The target is a phage-associated protein from Pseudomonadota, or possibly one domain of it. Its binding site spans helices and loops, mixing aromatic side chains with polar and positively charged ones.

Target sequence: MPSSVDVAKFFLAQSNEEAGDLVSNLKLQKLVYYAQGFHLAVYDQPLFDDVIEAWTHGPVVPTVYHHYKAYGSGSIPAPADFNLEVFRPEQVELLNEVQQIYGQYSAWRLREMTHEEAPWRDHFKAGEMSREIPAESMQRFFKTLVN

The starting design, a 94-residue minibinder: MKLTKEKQEKIVKIVYDKLSDKVSKDELDYSIDALEELFEEGNGKVTLKQIAELNADDFEDDEGLKDLVKKIASEVFEDVSDEEVDELIKEVRQ

The two are predicted to dock like this:
């Protein structure tokens, strides 16, 4: 089973190879979130075990956030230690599709999209610290997108 | 209107100060990153409405959001009345 950071490295490796697709930590959180959601919808299993939380600016994987927070709002470089072999072939295909569809949007645009979707909308509450987004909520919503 | 770097930094400081007791440090840092990315995406061109929209979800009621937006208006945008801010908040909260 890949880690959430392995998934993050997948997106960073793909985006940085194209030179014009720079990825901030904010955008990275959304891509990793969408990858988990579609994996739950298609395979009925999580892609990774790390929790996803509802923060003000959309879903966040705190493990991934902490790993890359030193970059602030700046671009994150390609990983030196990325290992594609942690993924099954069908997972690589899913991640490529997520990159193709969602990688075209800015972090701001992805944030707005997540704010309109049930997983974030139903679990975010102003005035309270970060709340976990249940995998069940994500699976339920993302199944509506694949059918 | 394209904001100078100094004006952008003023907005960042105002937002940081207003949110520092409402969210965790990690969420605060992430929110500042989001604000800075908004400036970068627009090449410094940002409206008071966009700033209000970005920060609206941190406030359950309008009073806190209104206080934030009024302070930014007075220090950065100038020439924005309290009534204009009130109307802007209604649009954002719709």
């Amino acid at each position: 089973m890949p880690s959430s950071v392995d998934v993050a490295k997948f997106f960073l490796a793909q985006s940085n190879e194209e030179a014009g697709d720079l990825v901030s930590n904010l955008k990275l959180q959304k891509l990793v979130y969408y990858a988990q959601g579609f994996h739950l919808a298609v395979y009925d299993q999580p892609l990774f075990d790390d929790v996803i939380e509802a923060w003000t600016h959309g879903p966040v994987v705190p493990t991934v956030y902490h790993h890359y927070k030193a970059y602030g709002s700046g671009s994150i470089p390609a990983p030196a230690d990325f290992n594609l072999e942690v993924f099954r072939p069908e997972q690589v295909e899913l991640l490529n599709e997520v990159q193709q569809i969602y990688g075209q949007y800015s972090a701001w645009r992805l944030r707005e999209m997540t704010h309109e979707e049930a997983p974030w909308r139903d679990h975010f509450k102003a005035g309270e610290m970060s709340r976990e987004i249940p995998a069940e909520s994500m699976q339920r919503f993302f199944k509506t997108l694949v059918n | 209107m394209k904001l100078t770097k100094e004006k952008q930094e003023k907005i960042v400081k105002i937002v940081y100060d207003k949110l520092s007791d409402k969210v965790s440090k990690d969420e605060l840092d992430y929110s500042i990153d989001a604000l800075e990315e908004l400036f970068e995406e627009g090449n410094g061109k940002v409206t008071l409405k966009q700033i209000a929209e970005l920060n609206a979800d941190d406030f359950e009621d309008d009073e806190g959001l209104k206080d934030l937006v009024k302070k930014i208006a007075s220090e950065v945008f100038e020439d924005v009345s309290d009534e204009e801010v009130d109307e802007l908040i209604k649009e954002v909260r719709q």

The binder met the site mainly through its second and third helices. Every structure and outcome here was computed, not measured.

## Trial 1: D26E, D33F, D58N

On binder helix 2, D26 formed a salt bridge with target K69, and D33 lay against target G72 and S73. On helix 3, D58 hydrogen-bonded to target T56. With these edits, computed binding went down. N58 kept its bond and F33 reached target Y65, but the longer E26 lost the salt bridge, one plausible cost.

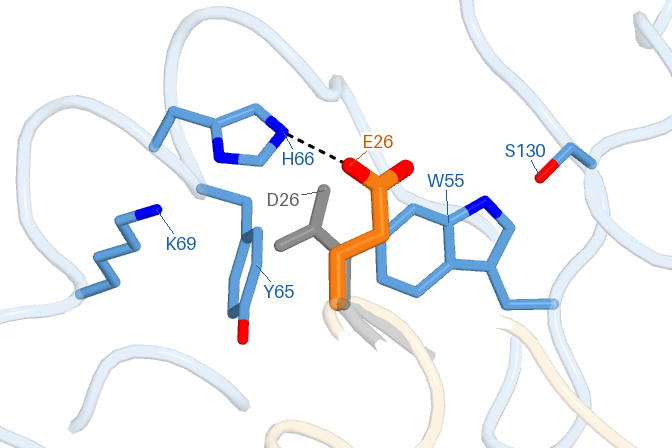
D26E near target Y65, H66 and K69, with the old side chain gray, the new one orange and target residues blue. Throughout, dashed lines are the polar contacts of just the one model drawn; the description keeps to bonds found in a majority of the models.

## Trial 2: E27W, D33H, E37L

Along helix 2, E27 touched target W55, D33 met the target's G72–S73 loop, and E37 hydrogen-bonded to target S24. The variant ranked lower. L37 gave up that bond, but W27 gained target T56, F124 and S130, so the contacts offered no clear explanation.

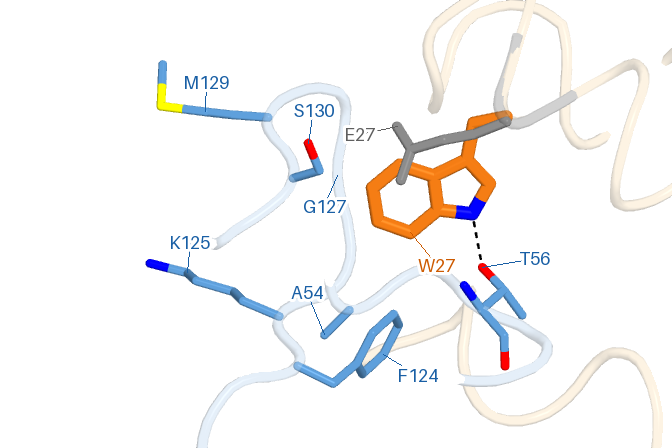
E27W near target T56, F124 and S130.

## Trial 3: Y30P, L38Y, F59V

Y30, on helix 2, nestled among target L26, W55, H57, V60 and Y65 and hydrogen-bonded to target K30. Binder L38 touched target W108, while loop residue F59 had no lasting partner. Computed binding fell sharply. P30 retained only target W55 and Y65. Proline probably left the pocket underfilled and strained the helix.

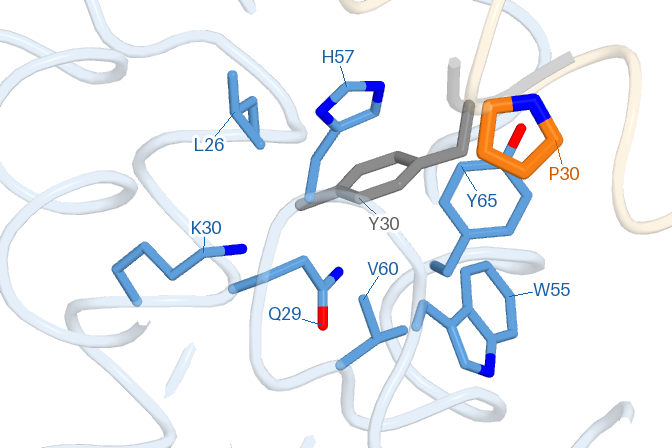
Y30P among target K30, W55, H57 and Y65.

## Trial 4: L54R, D57M, D58S

On helix 3, L54 rested against target H57, W108 and R111, D57 paired with that arginine's charge, and D58 bonded to target T56. By the model, this version was less likely to bind. The salt bridge and the T56 bond disappeared, and R54 packed less widely. Its positive charge may also have been unwelcome beside target R111.

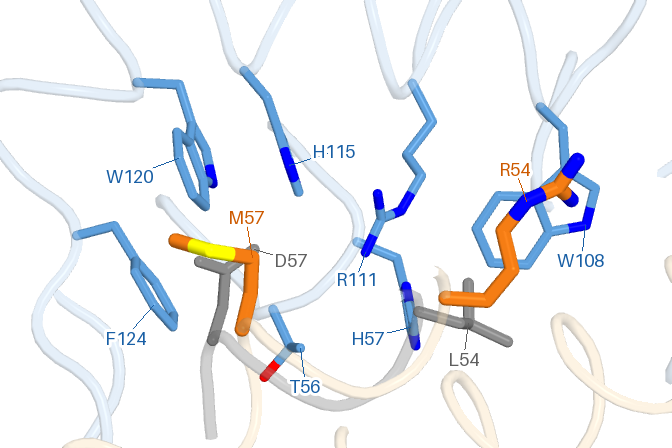
D57M and L54R near target W108, R111 and F124.

## Trial 5: D26S, D29E, E41Q

Binder D26 paired with target K69, D29 grazed target Y65, and E41 hydrogen-bonded to target S106. The ranking stayed about level. S26 lost the salt bridge but kept its backbone bond to target Y65, and Q41 made only faint contact. A new bond from binder E27 to target S130 may have compensated.

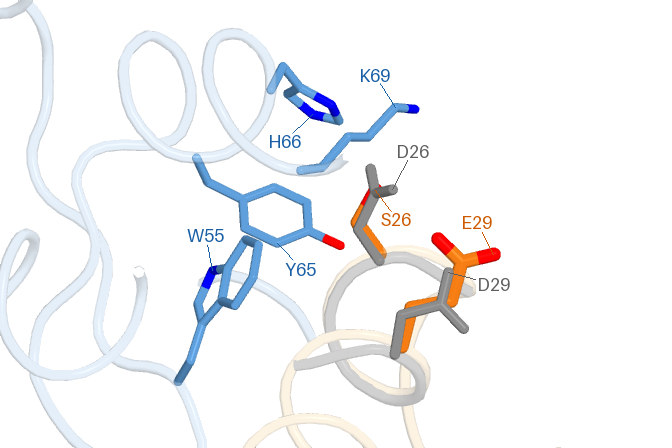
D26S and D29E beside target Y65 and K69.

## Trial 6: K18F, S31F, L54A

K18, on helix 1, had no stable target contact. Binder S31 hydrogen-bonded to target H57, which L54 also touched. Computed binding dropped. F31 leaned on target T56 and H57 without the bond, and A54 reached only target W108. Exchanging a small polar side chain for a bulky ring was a possible cause.

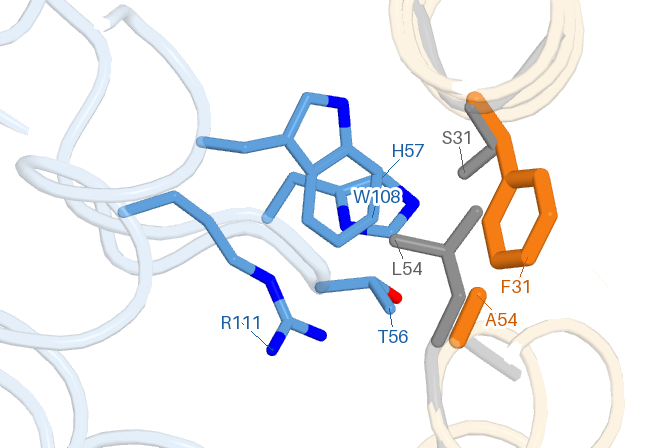
L54A and S31F near target H57, W108 and R111.

## Trial 7: E27H, D58N, E60S

Binder E27 touched target W55, D58 bonded to target T56, and loop residue E60 met target A126. This design ranked higher and became the running best, carrying all three edits forward. H27 kept target W55, added M129 and hydrogen-bonded to S130. Since N58 and S60 held the same partners as before, the compact polar ring was a plausible contributor, though never tested alone.

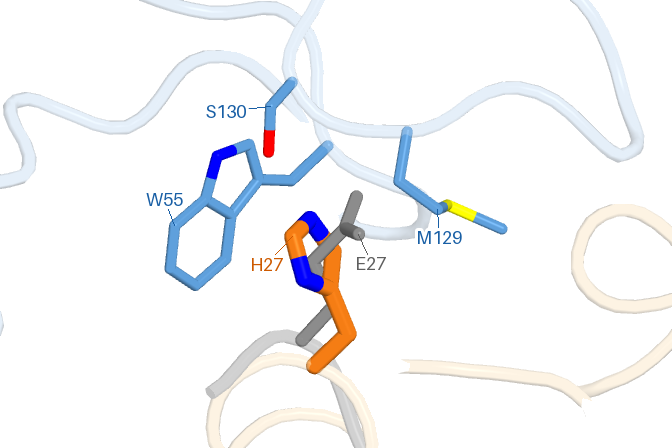
E27H beside target W55, M129 and S130.

## Trial 8: D33Q, E36D, E37R

Binder D33 and E36 both hydrogen-bonded to target S73, and E37 to target S24. The edits lowered computed binding. Q33 bonded to target N25 instead, D36 held on to S73, and R37 lost S24. Disturbing this polar network may have cost more than the new bonds returned.

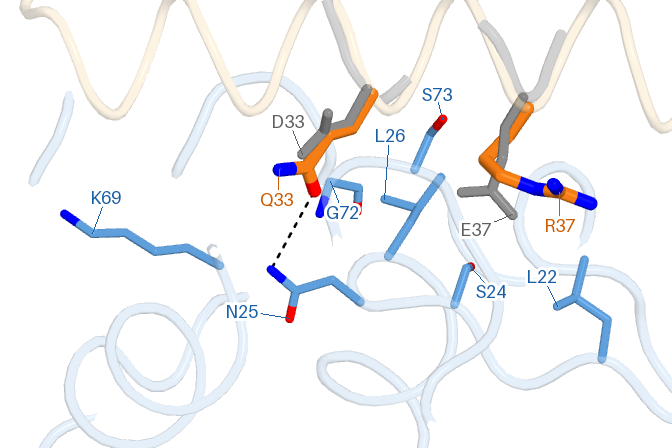
D33Q and E37R near target S24, N25 and S73.

## Trial 9: D26Y, D29G, A34D

Binder D26 engaged target Y65, H66 and K69, D29 brushed Y65, and A34 sat against target H57. The result was far less likely to bind, by the model, and could not be placed reliably. Glycine may have loosened the helix, or aspartate buried a charge, but there were no dependable contacts to check.

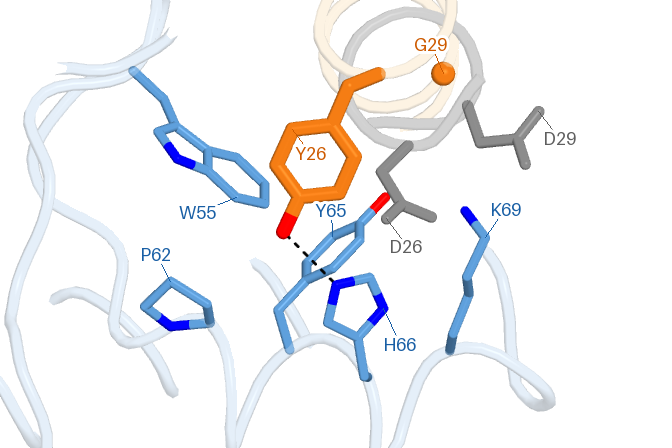
D26Y and D29G near target Y65, H66 and K69.

## Trial 10: D26Y, Y30A, D33L

Binder Y30 filled its pocket, flanked by D26 at target K69 and D33 at target S73. The ranking plunged, and the binder's position was again uncertain. Losing the tyrosine ring was a reasonable suspect, although D26Y had now featured in two steep falls.

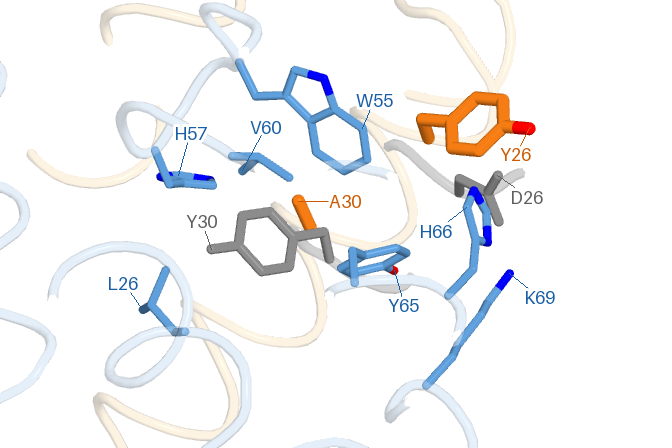
Y30A and D26Y near target W55, H57 and Y65.

## Trial 11: Y30I, E37Y, L38I

Binder Y30 bonded to target K30, E37 bonded to target S24, and L38 leaned on target W108. Computed binding went down steeply. I30 lost target Q29, K30, H57 and V60, I38 only skimmed W108, and Y37 reached target A107. Isoleucine is hydrophobic but probably lacked the reach and hydroxyl that suited the pocket.

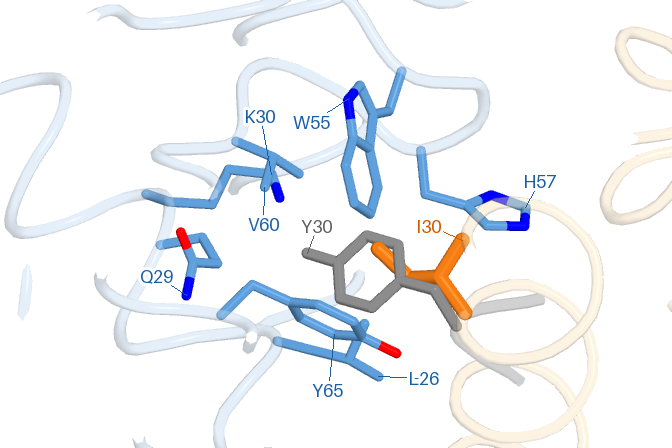
Y30I among target L26, K30, W55 and Y65.

## Trial 12: S31T, E37R, L38K

Binder S31 bonded to target H57, E37 to target S24, and L38 touched target W108. This combination ranked far lower. Both bonds vanished, though R37 found target S73 and K38 stayed on W108. Binder D26 also left target Y65, suggesting that helix 2 had shifted.

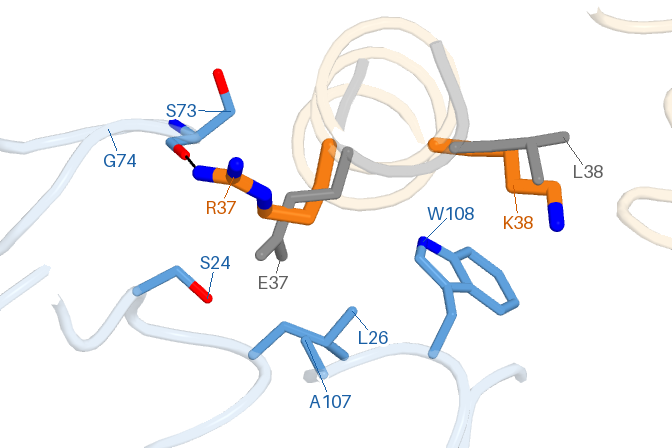
E37R and L38K near target S24, S73 and W108.

## Trial 13: H27Y, S31N, E53A

Binder H27 contacted target W55, M129 and S130, S31 bonded to target H57, and E53 on helix 3 grazed target R111. The model made binding much less likely. N31 preserved its bond, but Y27 kept only target M129, and binder D26 lost target W55 and Y65. Larger side chains may have displaced this end of helix 2.

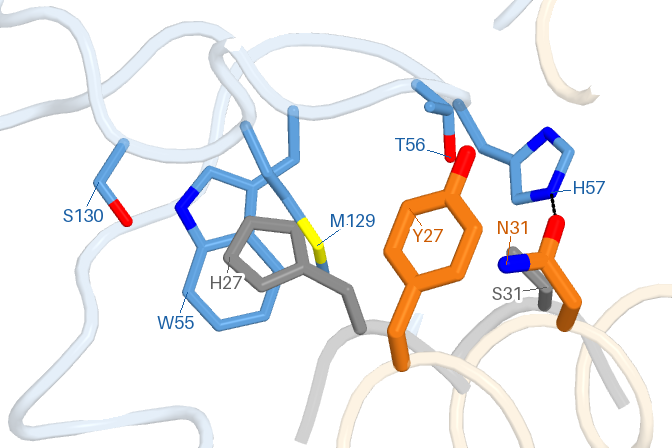
H27Y and S31N near target W55, H57 and M129.

## Trial 14: D21P, V23L, E37I

D21, on helix 1, had no steady partner, loop residue V23 brushed target M129, and E37 met target S24 and L26. Computed binding went up, making this the running best. I37 packed against target S24, L26 and S73, while P21 and L23 added no firm contact. A branched hydrophobic side chain may suit that patch, though proline could also have steadied the nearby turn.

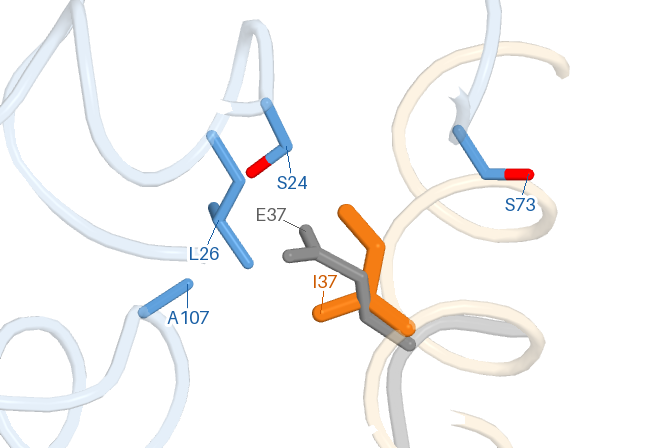
E37I beside target S24, L26 and S73.

## Trial 15: D26S, D33L, E36V

Binder D26 paired with target K69, while D33 and E36 bonded to target S73. Replacing all three acids sent the ranking far lower. The new side chains still touched the target, but the salt bridge and both S73 bonds were gone. Because D26S had been tolerated in trial 5, the S73 losses seemed the likelier cause.

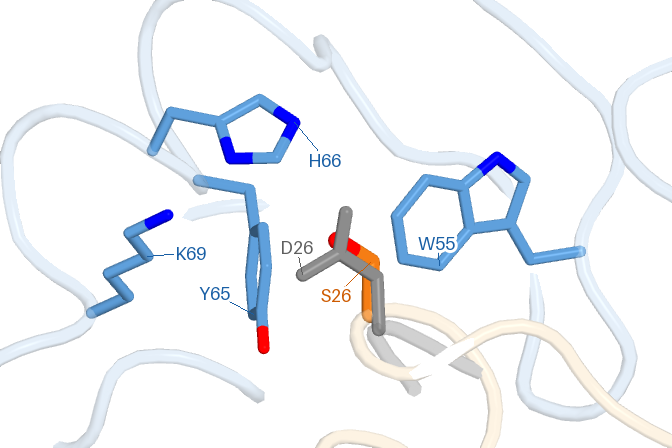
D26S near target W55, Y65 and K69.

## Trial 16: L38K, L54I, N58Y

Binder L38 and L54 both touched target W108, and N58 bonded to target T56. Computed binding was essentially unchanged. K38 and I54 stayed on W108, and Y58 gained a hydrogen bond to target H57 as binder S31 lost its own, perhaps an even trade.

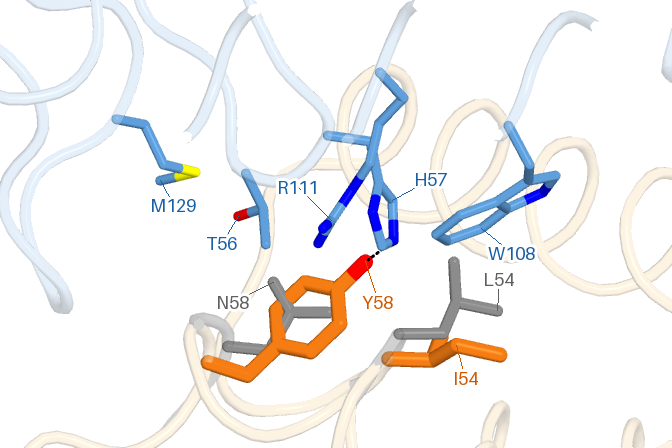
L54I and N58Y near target T56, H57 and W108.

## Trial 17: I11V, L54A, D57G

I11, on helix 1, made no regular target contact. Binder L54 touched target H57, W108 and R111, and D57 met target H115 and F124. The design ranked higher and became the running best. A54 kept only W108, while G57 formed a backbone-to-backbone hydrogen bond with target G127. Smaller residues may have let helix 3 approach that loop. L54A had also appeared in the lower-ranked trial 6, so the accompanying edits probably mattered.

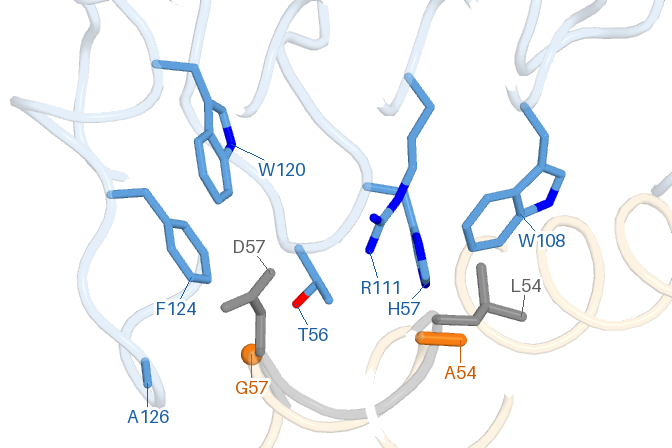
D57G and L54A near target W108, R111 and F124.

## What this target wants

The overall best came from trial 17 and ranked far above the start, with a confidently predicted interface. It carried I11V, D21P, V23L, E27H, E37I, L54A, D57G, D58N and E60S.

Final sequence: MKLTKEKQEKVVKIVYDKLSPKLSKDHLDYSIDALEILFEEGNGKVTLKQIAEANAGNFSDDEGLKDLVKKIASEVFEDVSDEEVDELIKEVRQ

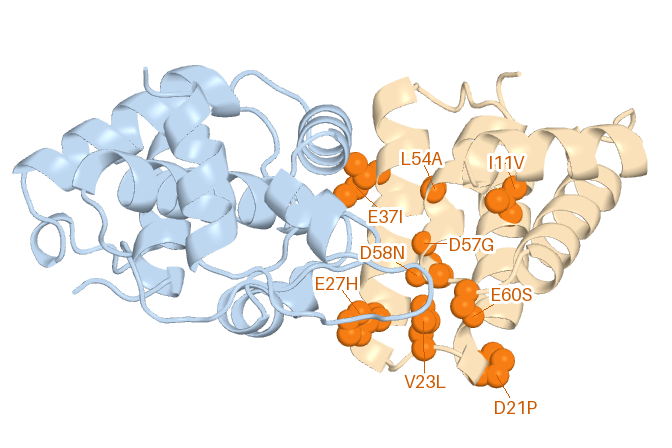
The final complex, with the target pale blue, the binder pale orange and side chains that differ from the start as orange spheres.

Edits always came in groups, so preferences at single positions remain inferences. The predictions favored an interface carried by binder helix 2, with tyrosine at 30 filling the pocket and bonding to target K30. Around it, they favored histidine at 27 against target W55, M129 and S130, small residues at 31 and 34, and acids at 33 and 36 bonding to target S73. At binder position 26, the backbone bond to target Y65 seemed more important than the salt bridge.

Further along, the preferred design placed I37 against target L26, and L38, E41 and A54 around target W108. On helix 3, it used glycine at 57 for a backbone bond and asparagine at 58 to reach target T56. The predictions argued against replacing binder Y30, enlarging S31, putting tyrosine at 26 or arginine at 37, and trading the hydrogen bonds to target S73 for hydrophobic contact.